Side-chain edits in a minibinder designed against phosphoglycerate mutase

The site on this target posed a problem of mixed chemistry. Glycine-rich loops and acidic side chains lay alongside tryptophans, leucines and basic residues, so a binder had to accommodate exposed backbone, both signs of charge and nonpolar surface at once. The target was the 2,3-diphosphoglycerate-dependent phosphoglycerate mutase from Pseudomonadota, and the binder was a 94-residue design with two helices joined by a loop. All structures and binding effects reported here were predicted by computation, and none was measured.

Target sequence: MSKDSDMTRTRWWWVRHAPVVGHGGRIYGQDDVPCDVSDTDSFAALARALPEGAVWVTSHLSRTTDTANAIKAAGLNGARPIVEETLAEQHFGDWQDLSWDELRATKGERYETFWRRPADERPPGGESFADVIGRTTETVRRLTGDHGGRDIIAVTHGGTIRAAVAYALDLDPARALTVKVDNLSITQIDHYAEQRFKGVGGHWRVAGINLPPI

Starting binder: DDDDDDDDDDDESDEKRFLRRIIRFLRRILKVIRKVLEELDDEMEIMRLFGGGSGSSDSDEEQKIAHKIKEYLDKIQAFLMKILRRAEKALAAA

Structure prediction before any mutation:
């Protein structure tokens, strides 16, 4: 094996699922809600922009598998996805299926406490965003190790993608919440197996955040 | 600059041509609605992250209006998606 393998690059292509429908703007979190795959132009563009021969990963929530299937139907052949429940959206516990307006009106103090520290606070029965970073980091490390040198297309959620960026850049969790991640956007994060430059640190290069599929 | 190639009407039934036009129209409307919903979501997220939990009464009123508009648009989107699916099924059967 050549020493040139020291520059092994694993490319992550994070795609946020298509927009949800029929949920009235309520907090869906890990509720299994349908998505809108009718934007055939965007799916054709995704199929052209994403690499062939990639490892495919989704969460267990149907909006991610339906989005992945729509990309494949638009002309990007790919293997059956690895389903990773640890890449699911933040669980909002008792707040799932409530609107933010309902929360402000009925749980004002708890709502205000949450938004004072939105990365650290856990809705009752739910997770914090910091919890999402923890589980996303573990899974990203494992899959990067398992699929070194490959392209990985991960069709997941806004919170999960923010968590991956937080891990890659060692961001404070609250800072990562300010990263914009639109539906059907591509976020490109590259892993280099060899850390050749002491003092630079890390293995990650962020090649793009929230890129439109055009 | 959508390149709709409707010039070739002689090769299809009138029903198929009509259904294709309806489907394109529904997809265009849904695209506009989706963009508005995304912009409303973004504005409300900005308010939550940067506006604080105890915003002014004017900010609270704006958020209530935005939530209501979003709720109506989500209902319209769901309805148009149902019609689109029926039109697509009819086209496949024709």
């Amino acid at each position: 094996m050549s020493k040139d393998s020291d520059m092994t690059r694993t490319r992550w292509w994070w795609v946020r699922h298509a927009p949800v429908v029929g949920h009235g703007g309520r907090i869906y979190g890990q509720d299994d809600v349908p998505c809108d795959v009718s934007d055939t132009d965007s799916f054709a563009a995704l199929a052209r922009a994403l690499p062939e021969g990639a490892v495919w990963v989704t969460s267990h929530l149907s909006r991610t598998t339906d989005t992945a299937n729509a990309i494949k139907a638009a002309g990007l052949n790919g293997a059956r996805p690895i389903v990773e429940e640890t890449l699911a959206e933040q669980h909002f516990g008792d707040w799932q299926d409530l609107s933010w307006d309902e929360l402000r009106a009925t749980k004002g103090e708890r709502y205000e406490t949450f938004w004072r520290r939105p990365a650290d606070e856990r809705p009752p029965g739910g997770e914090s965003f910091a919890d999402v970073i923890g589980r996303t980091t573990e899974t990203v490390r494992r899959l990067t190790g398992d699929h070194g040198g490959r392209d990985i297309i991960a069709v997941t959620h806004g919170g999960t993608i923010r968590a991956a960026v937080a891990y890659a850049l060692d961001l404070d969790p609250a800072r990562a919440l300010t990263v914009k991640v639109d539906n059907l956007s591509i976020t490109q994060i590259d892993h280099y197996a060899e850390q050749r430059f002491k003092g630079v640190g890390g293995h990650w290069r962020v090649a793009g955040i929230n890129l439109p599929p055009i | 600059d959508d390149d709709d190639d409707d010039d070739d009407d002689d090769d299809e039934s009138d029903e198929k041509r009509f259904l294709r036009r309806i489907i394109r129209f529904l997809r265009r409307i849904l695209k506009v609605i989706r963009k508005v919903l995304e912009e409303l979501d973004d504005e409300m997220e900005i308010m939550r992250l940067f506006g604080g939990g105890s915003g002014s009464s004017d900010s609270d009123e704006e958020q209530k209006i935005a939530h209501k508009i979003k709720e109506y648009l989500d209902k319209i989107q769901a309805f148009l998606m149902k019609i689109l699916r029926r039109a697509e099924k009819a086209l496949a059967a024709a």

Each mutant was built from the running best, initially the starting binder, and compared with it.

1. E38Q/E45N changed two glutamates in the binder's first helix. Glu38 had only grazed target Pro19 and Asn183, while Glu45 had formed a salt bridge with target Arg162. In the computational screen, the pair was predicted to strengthen binding, and it became the running best. Gln38 lay against target Asp182 and hydrogen-bonded to the backbone of Asn183, whereas Asn45 gave up the salt bridge and just brushed target Trp115. A neutral amide plausibly suited the neighborhood of Asp182 better than a carboxylate, although neither edit was tested alone.

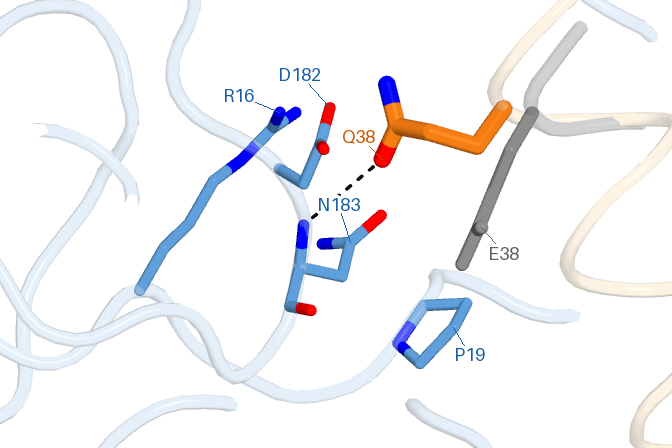
Edit E38Q near target Arg16, Pro19, Asp182 and Asn183, with the old side chain gray, the new one orange and target residues blue. These views use one predicted model apiece and draw its polar contacts as dashes; only those that persist from model to model count as bonds in the text.

2. D60H replaced a second-helix aspartate that had rested against target Arg104 in a salt bridge. Its predicted binding was judged equivalent to that of the running best, and it was not kept. His60 maintained contact with Arg104 without the charge pair, suggesting that the salt bridge contributed little or that the ring compensated for it.

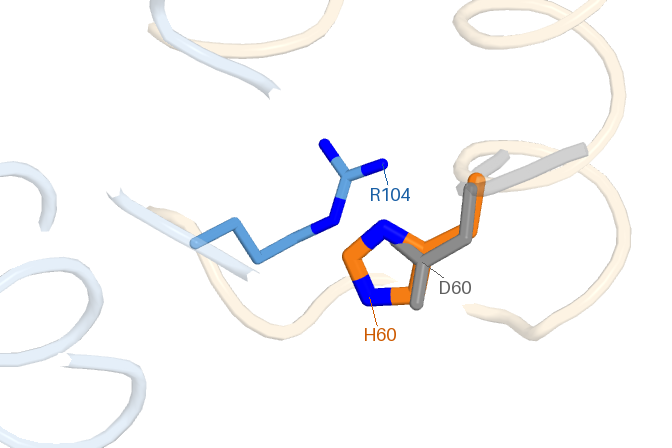
Edit D60H beside target Arg104.

3. E71I altered a second-helix glutamate that had no steady contact with the target. Modelled binding stayed level, and the edit was set aside. Ile71 only skimmed target Gly24, which probably buried too little nonpolar surface to matter.

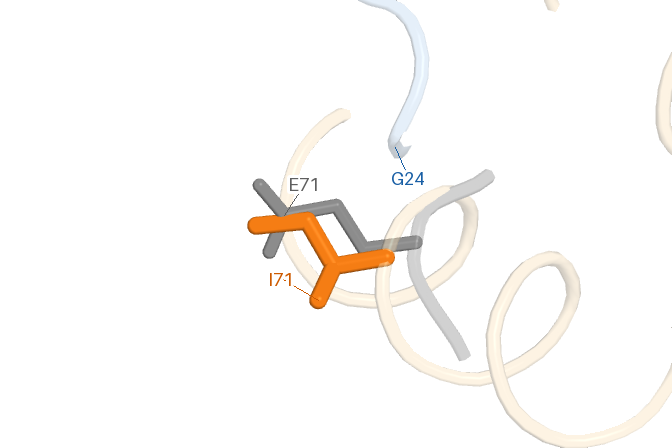
Edit E71I near target Gly24.

4. Q77H replaced a second-helix glutamine that had hydrogen-bonded to target Asp36. The screen predicted stronger binding, and the edit joined the running best. His77 preserved the hydrogen bond while also resting against target Val21 and Asp36. The imidazole likely helped by combining a donor for the carboxylate with a flat face for packing.

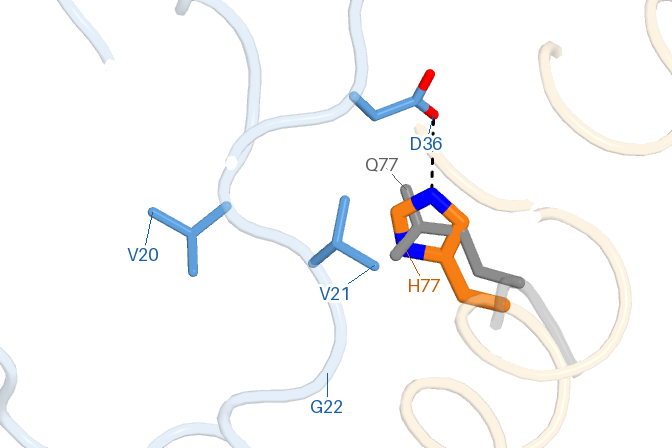
Edit Q77H with target Val20, Val21, Gly22 and Asp36.

5. D7V fell in the binder's acidic N-terminal tail, where Asp7 had made no lasting target contact. The mutant was judged equivalent to the running best in predicted binding and was not retained. Val7 also stayed clear of the target, consistent with a position outside the interface.

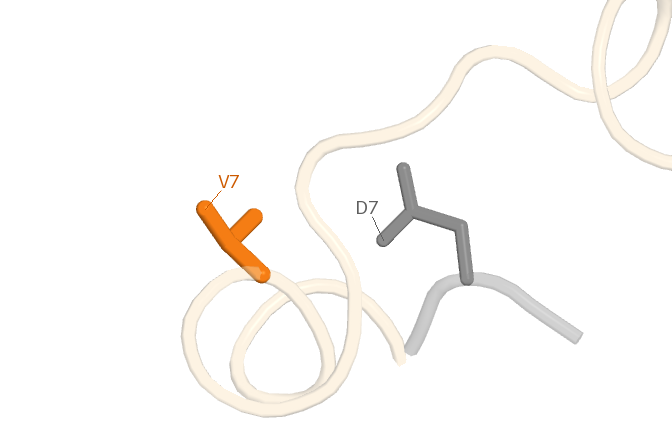
Edit D7V, with the old binder laid onto the new pose and no target residue close enough to draw.

6. Q38H/S54V/H77N/M81R spanned both helices and the connecting loop. Binder Gln38 had contacted target Asp182, and loop residue Ser54 had grazed target Arg104. His77 and Met81 had both lain against target Val21 and Asp36, with Met81 also reaching Ser38. Predicted binding dropped sharply, and the mutant was discarded. No reliable binding arrangement was obtained, so new contacts could not be assigned. Disturbing several interface positions together, including placing a charge near Val21, may have been responsible, but no single edit could be blamed.

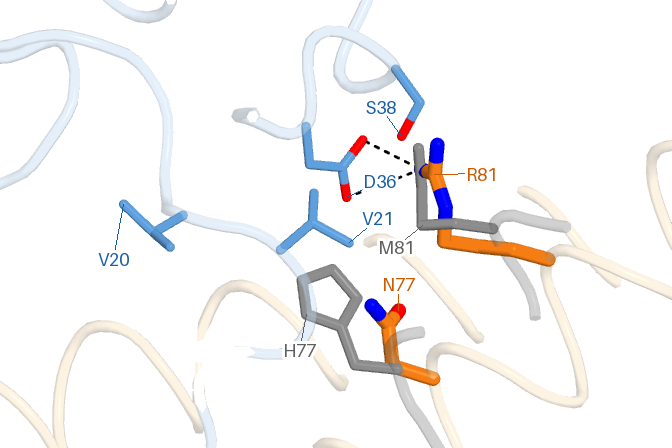
Edits M81R and H77N with target Val20, Val21, Asp36 and Ser38.

7. L49K/A78Y changed first-helix Leu49, which had nestled against target Trp115 and Leu177, and second-helix Ala78, which had lightly touched target Val21 and Gly22. The screen predicted weaker binding, so the running best stood. Lys49 still met Leu177 and hydrogen-bonded to its backbone, but it lost Trp115 and brought a positive charge close to target Arg162. Tyr78 made fuller contact with Val21 and Gly22. Repulsion and lost nonpolar contact at position 49 offered a likely explanation, though the tyrosine's effect was not separated.

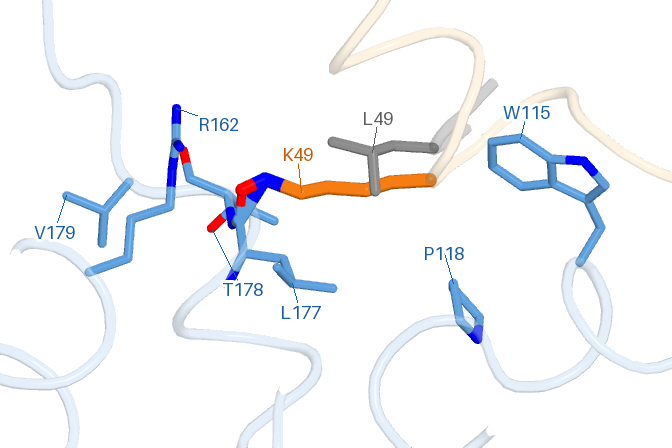
Edit L49K among target Trp115, Pro118, Arg162, Leu177, Thr178 and Val179.

8. R27N/K64R involved two peripheral residues. Arg27, in the first helix, had brushed target Ser38 and Thr40, and Lys64, in the second, had brushed target Asp101. Predicted binding was judged equivalent, and neither edit was carried forward. Asn27 stayed loosely near Ser38, and Arg64 near Asp101 and Arg104. The salt bridge between binder Asp60 and target Arg104 disappeared, again suggesting that it was dispensable.

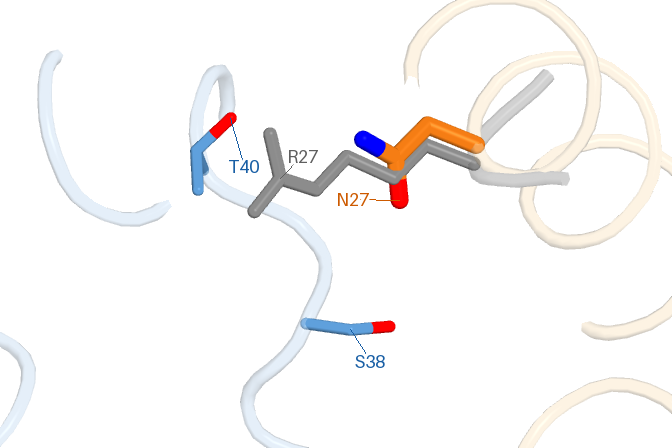
Edit R27N near target Ser38 and Thr40.

9. Q38E/G52Q restored the starting glutamate in place of binder Gln38, which had contacted target Asp182, and replaced a loop glycine that had skimmed target Trp115 and Arg116. Modelled binding fell steeply, and the mutant was rejected. Glu38 lost Asp182 and only grazed target Pro19 and Asn183, while Gln52 settled against Trp115. The result fitted the idea that an acid was unfavorable near Asp182, but removing a flexible glycine could also have contributed.

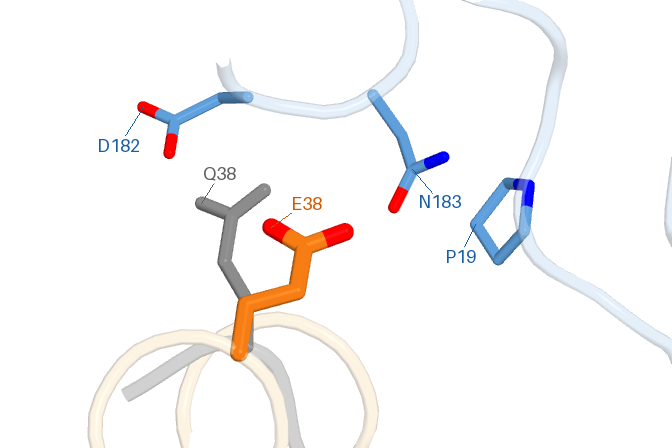
Edit Q38E with target Pro19, Asp182 and Asn183.

10. L30M/D42L/L49M/K64I changed three first-helix residues and one in the second helix. Binder Leu30 and Lys64 had lightly touched target Ser38 and Asp101, respectively. Binder Asp42 had formed a salt bridge with target Lys180 while lying near the like-charged Asp182, and Leu49 had contacted target Trp115 and Leu177. The screen predicted much weaker binding, and the edits were dropped. Met30 and Ile64 remained marginal, Leu42 touched Lys180 without a charge pair, and Met49 kept Leu177 but lost Trp115. The last two changes were the likelier causes, although neither was isolated.

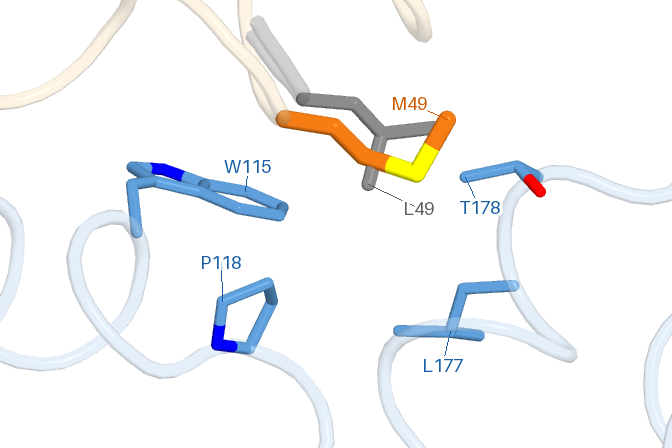
Edit L49M with target Trp115, Pro118, Leu177 and Thr178.

11. L49Y put an aromatic ring in place of the binder leucine that lay against target Trp115 and Leu177. Its predicted binding was judged far worse than that of the running best, and leucine was retained. Tyr49 reached both residues, but the binder shifted, losing the hydrogen bond from its Asp74 to the target Gly24 backbone and the salt bridge from its Asp60 to target Arg104. The ring was probably too bulky to fit without displacing the second helix. Together with the lysine and methionine mutants, this suggested that the patch selected for shape as well as nonpolar character.

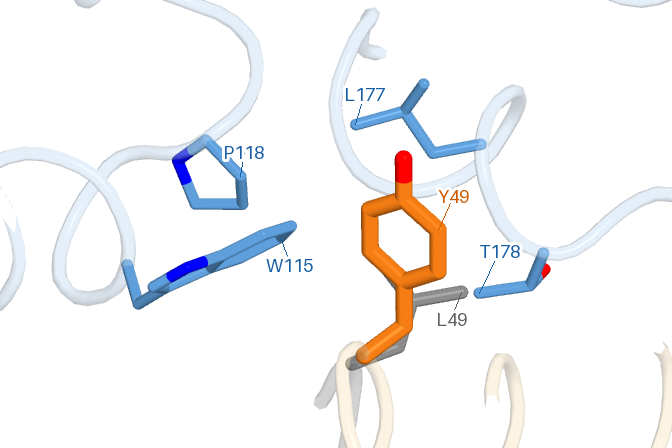
Edit L49Y with target Trp115, Pro118, Leu177 and Thr178.

12. L30I exchanged a first-helix leucine, in glancing contact with target Ser38, for its isomer. Computed binding stayed level, and the running best was unchanged. Ile30 brushed target Asp36 and Ser38, and binder Gln38 gained a hydrogen bond to target Asp182. Position 30 appeared too loosely engaged for the altered branching to matter.

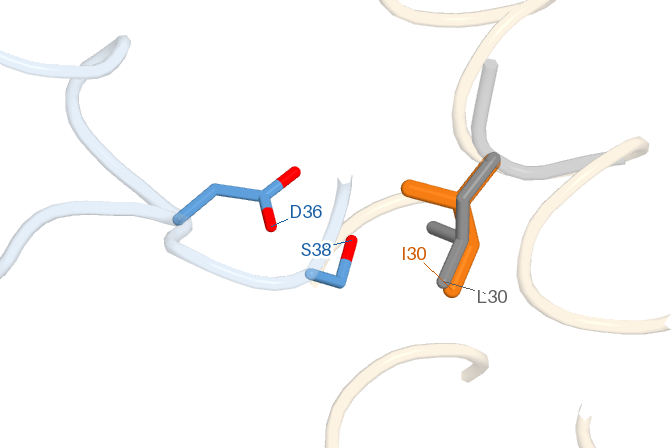
Edit L30I near target Asp36 and Ser38.

13. G53M added a side chain to the binder's connecting loop, where Gly53 had skimmed target Tyr111, Glu112 and Trp115. The screen predicted weaker binding, and the edit was not adopted. Met53 made no steady target contact. Losing such light contacts did not readily explain the decline, but glycine may have allowed a loop conformation that methionine disfavored.

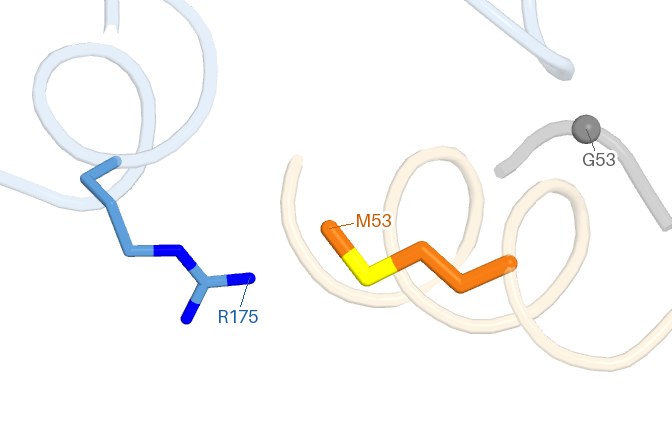
Edit G53M with target Arg175, the old binder laid onto the new pose.

14. R34Y/D60Y replaced a charged residue in each helix. Arg34 had lain against target Pro19, formed salt bridges with Asp36 and Asp39, and hydrogen-bonded to Ser38. Asp60 had paired with target Arg104. The mutant's predicted binding was judged better, and it became the running best. Tyr34 rested against Pro19 and Asp39 and hydrogen-bonded to the latter, while Tyr60 lay against Arg104. Elsewhere, binder Lys31 gained a hydrogen bond to target Ser42, Leu49 reached target Thr178, and binder Asp42 lost its salt bridge to target Lys180. Aromatic packing against proline and arginine may have outweighed the lost charge pairs, but the gain could not be divided between the tyrosines.

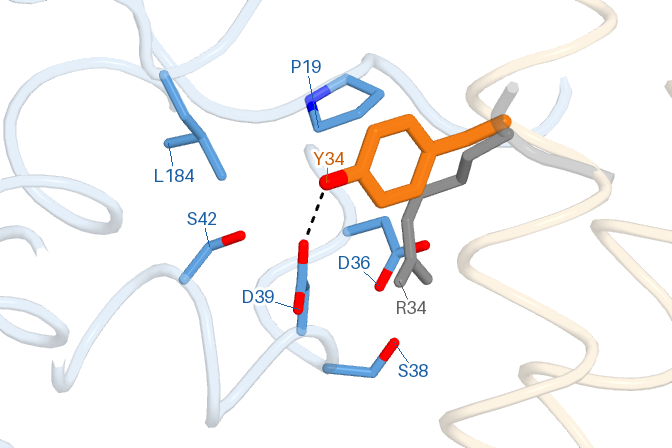
Edit R34Y with target Pro19, Asp36, Ser38, Asp39, Ser42 and Leu184.

15. R48G removed a first-helix side chain that had lain against target Trp100 and Trp115. Predicted binding dropped sharply, leaving the running best in place. The mutant could not be placed on the target with confidence. Arginine can offer tryptophan rings both a long aliphatic stem and a cation–π partner, and the loss of these probably mattered. Glycine may also have destabilized the helix.

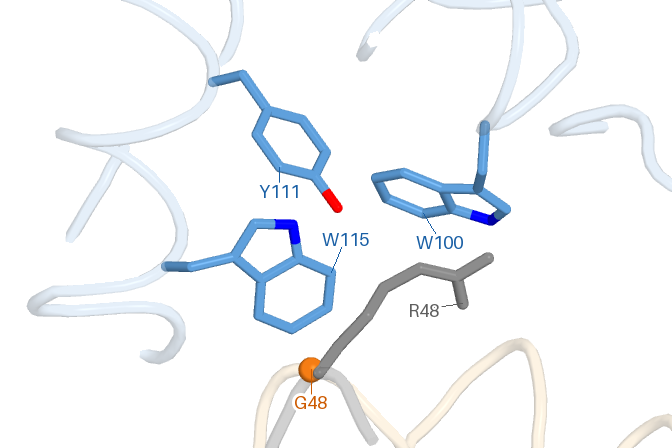
Edit R48G with target Trp100, Tyr111 and Trp115.

16. R27L/R48V replaced two first-helix arginines with aliphatic residues. Arg27 had by then rested against target Ser38 and Thr40, and Arg48 against target Trp100 and Trp115. The screen predicted much weaker binding, and both edits were discarded. Again, no dependable complex emerged. Because R48G alone had a similar effect and position 27 had earlier tolerated asparagine, R48V was the likelier cause. Valine, like glycine, lacked arginine's reach and charge and was less suited to a helix.

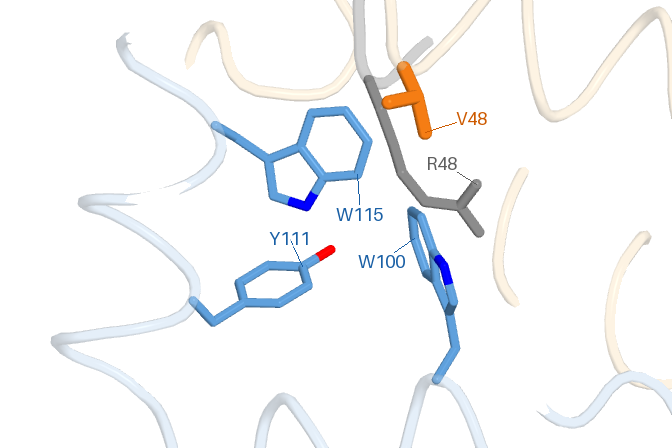
Edit R48V with target Trp100, Tyr111 and Trp115.

17. V36A/H67S/Y72F/M81L combined one first-helix edit with three in the second helix. Binder Val36 and Tyr72 had made no steady target contact, His67 had rested against target Asp101, and Met81 against target Val21 and Asp36. Predicted binding was judged better, and the mutant became the running best. Ala36 and Phe72 stayed off the interface, Ser67 only grazed Asp101, and Leu81 kept the methionine's partners. Binder Leu49 gained contact with target Pro118, His77 lost target Val21, and Asp74 exchanged a hydrogen bond to the target Gly25 backbone for one to His23. A subtle reseating of the helices was possible, but the contacts did not identify a responsible edit.

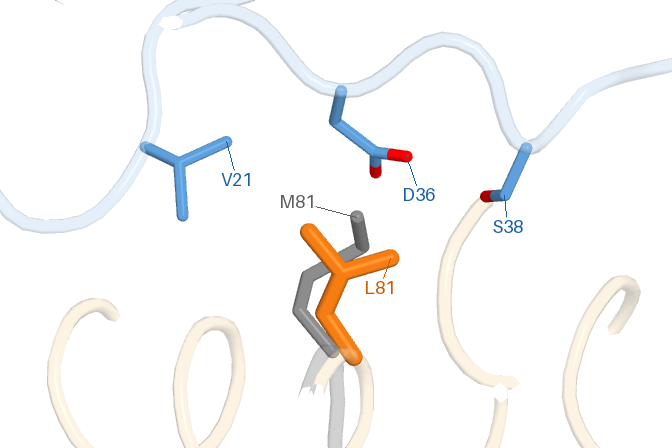
Edit M81L with target Val21, Asp36 and Ser38.

Mutant 17 was the best design overall, carrying R34Y/V36A/E38Q/E45N/D60Y/H67S/Y72F/Q77H/M81L. It was predicted to bind far better than the starting binder, with a confidently modelled interface.

Final binder: DDDDDDDDDDDESDEKRFLRRIIRFLRRILKVIYKALQELDDEMNIMRLFGGGSGSSDSYEEQKIASKIKEFLDKIHAFLLKILRRAEKALAAA

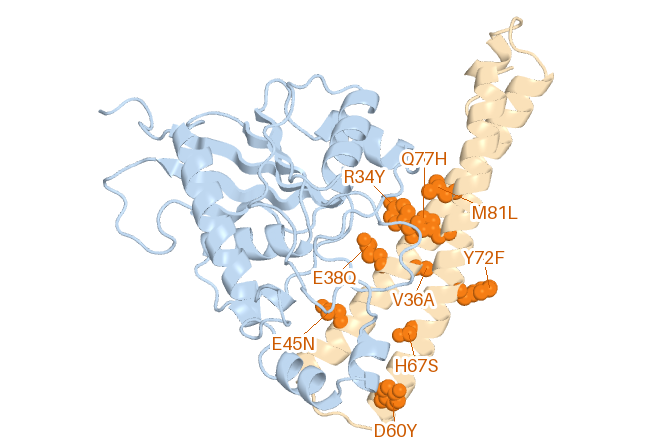
The final complex, with the target pale blue, the binder pale orange and side chains that differ from the start shown as orange spheres.

The predictions most clearly favored keeping binder Arg48 against target Trp100 and Trp115, and Leu49 against target Trp115, Pro118, Leu177 and Thr178. They also favored glycine at loop position 53 and histidine at position 77, hydrogen-bonded to target Asp36. With less certainty, because the edits came in groups, they favored a neutral amide at binder position 38 near target Asp182, tyrosines at 34 and 60 against target Pro19 and Arg104, and leucine at 81 beside target Val21. Binder Asp74, hydrogen-bonded to the backbone of target Gly22, His23 and Gly24, also supported the modelled interface, as did salt bridges from Lys31 to target Asp39 and from Glu39 to target Lys180, though none of these positions was varied.

The predictions argued against a short side chain at binder position 48, a bulky ring at 49 and methionine at 53, and more tentatively against lysine or methionine at 49 and an acid at 38. Conservative or peripheral edits such as L30I, D7V and E71I offered no predicted gain. Overall, the models favored well-fitted packing and hydrogen bonds, even where salt bridges were given up to obtain them.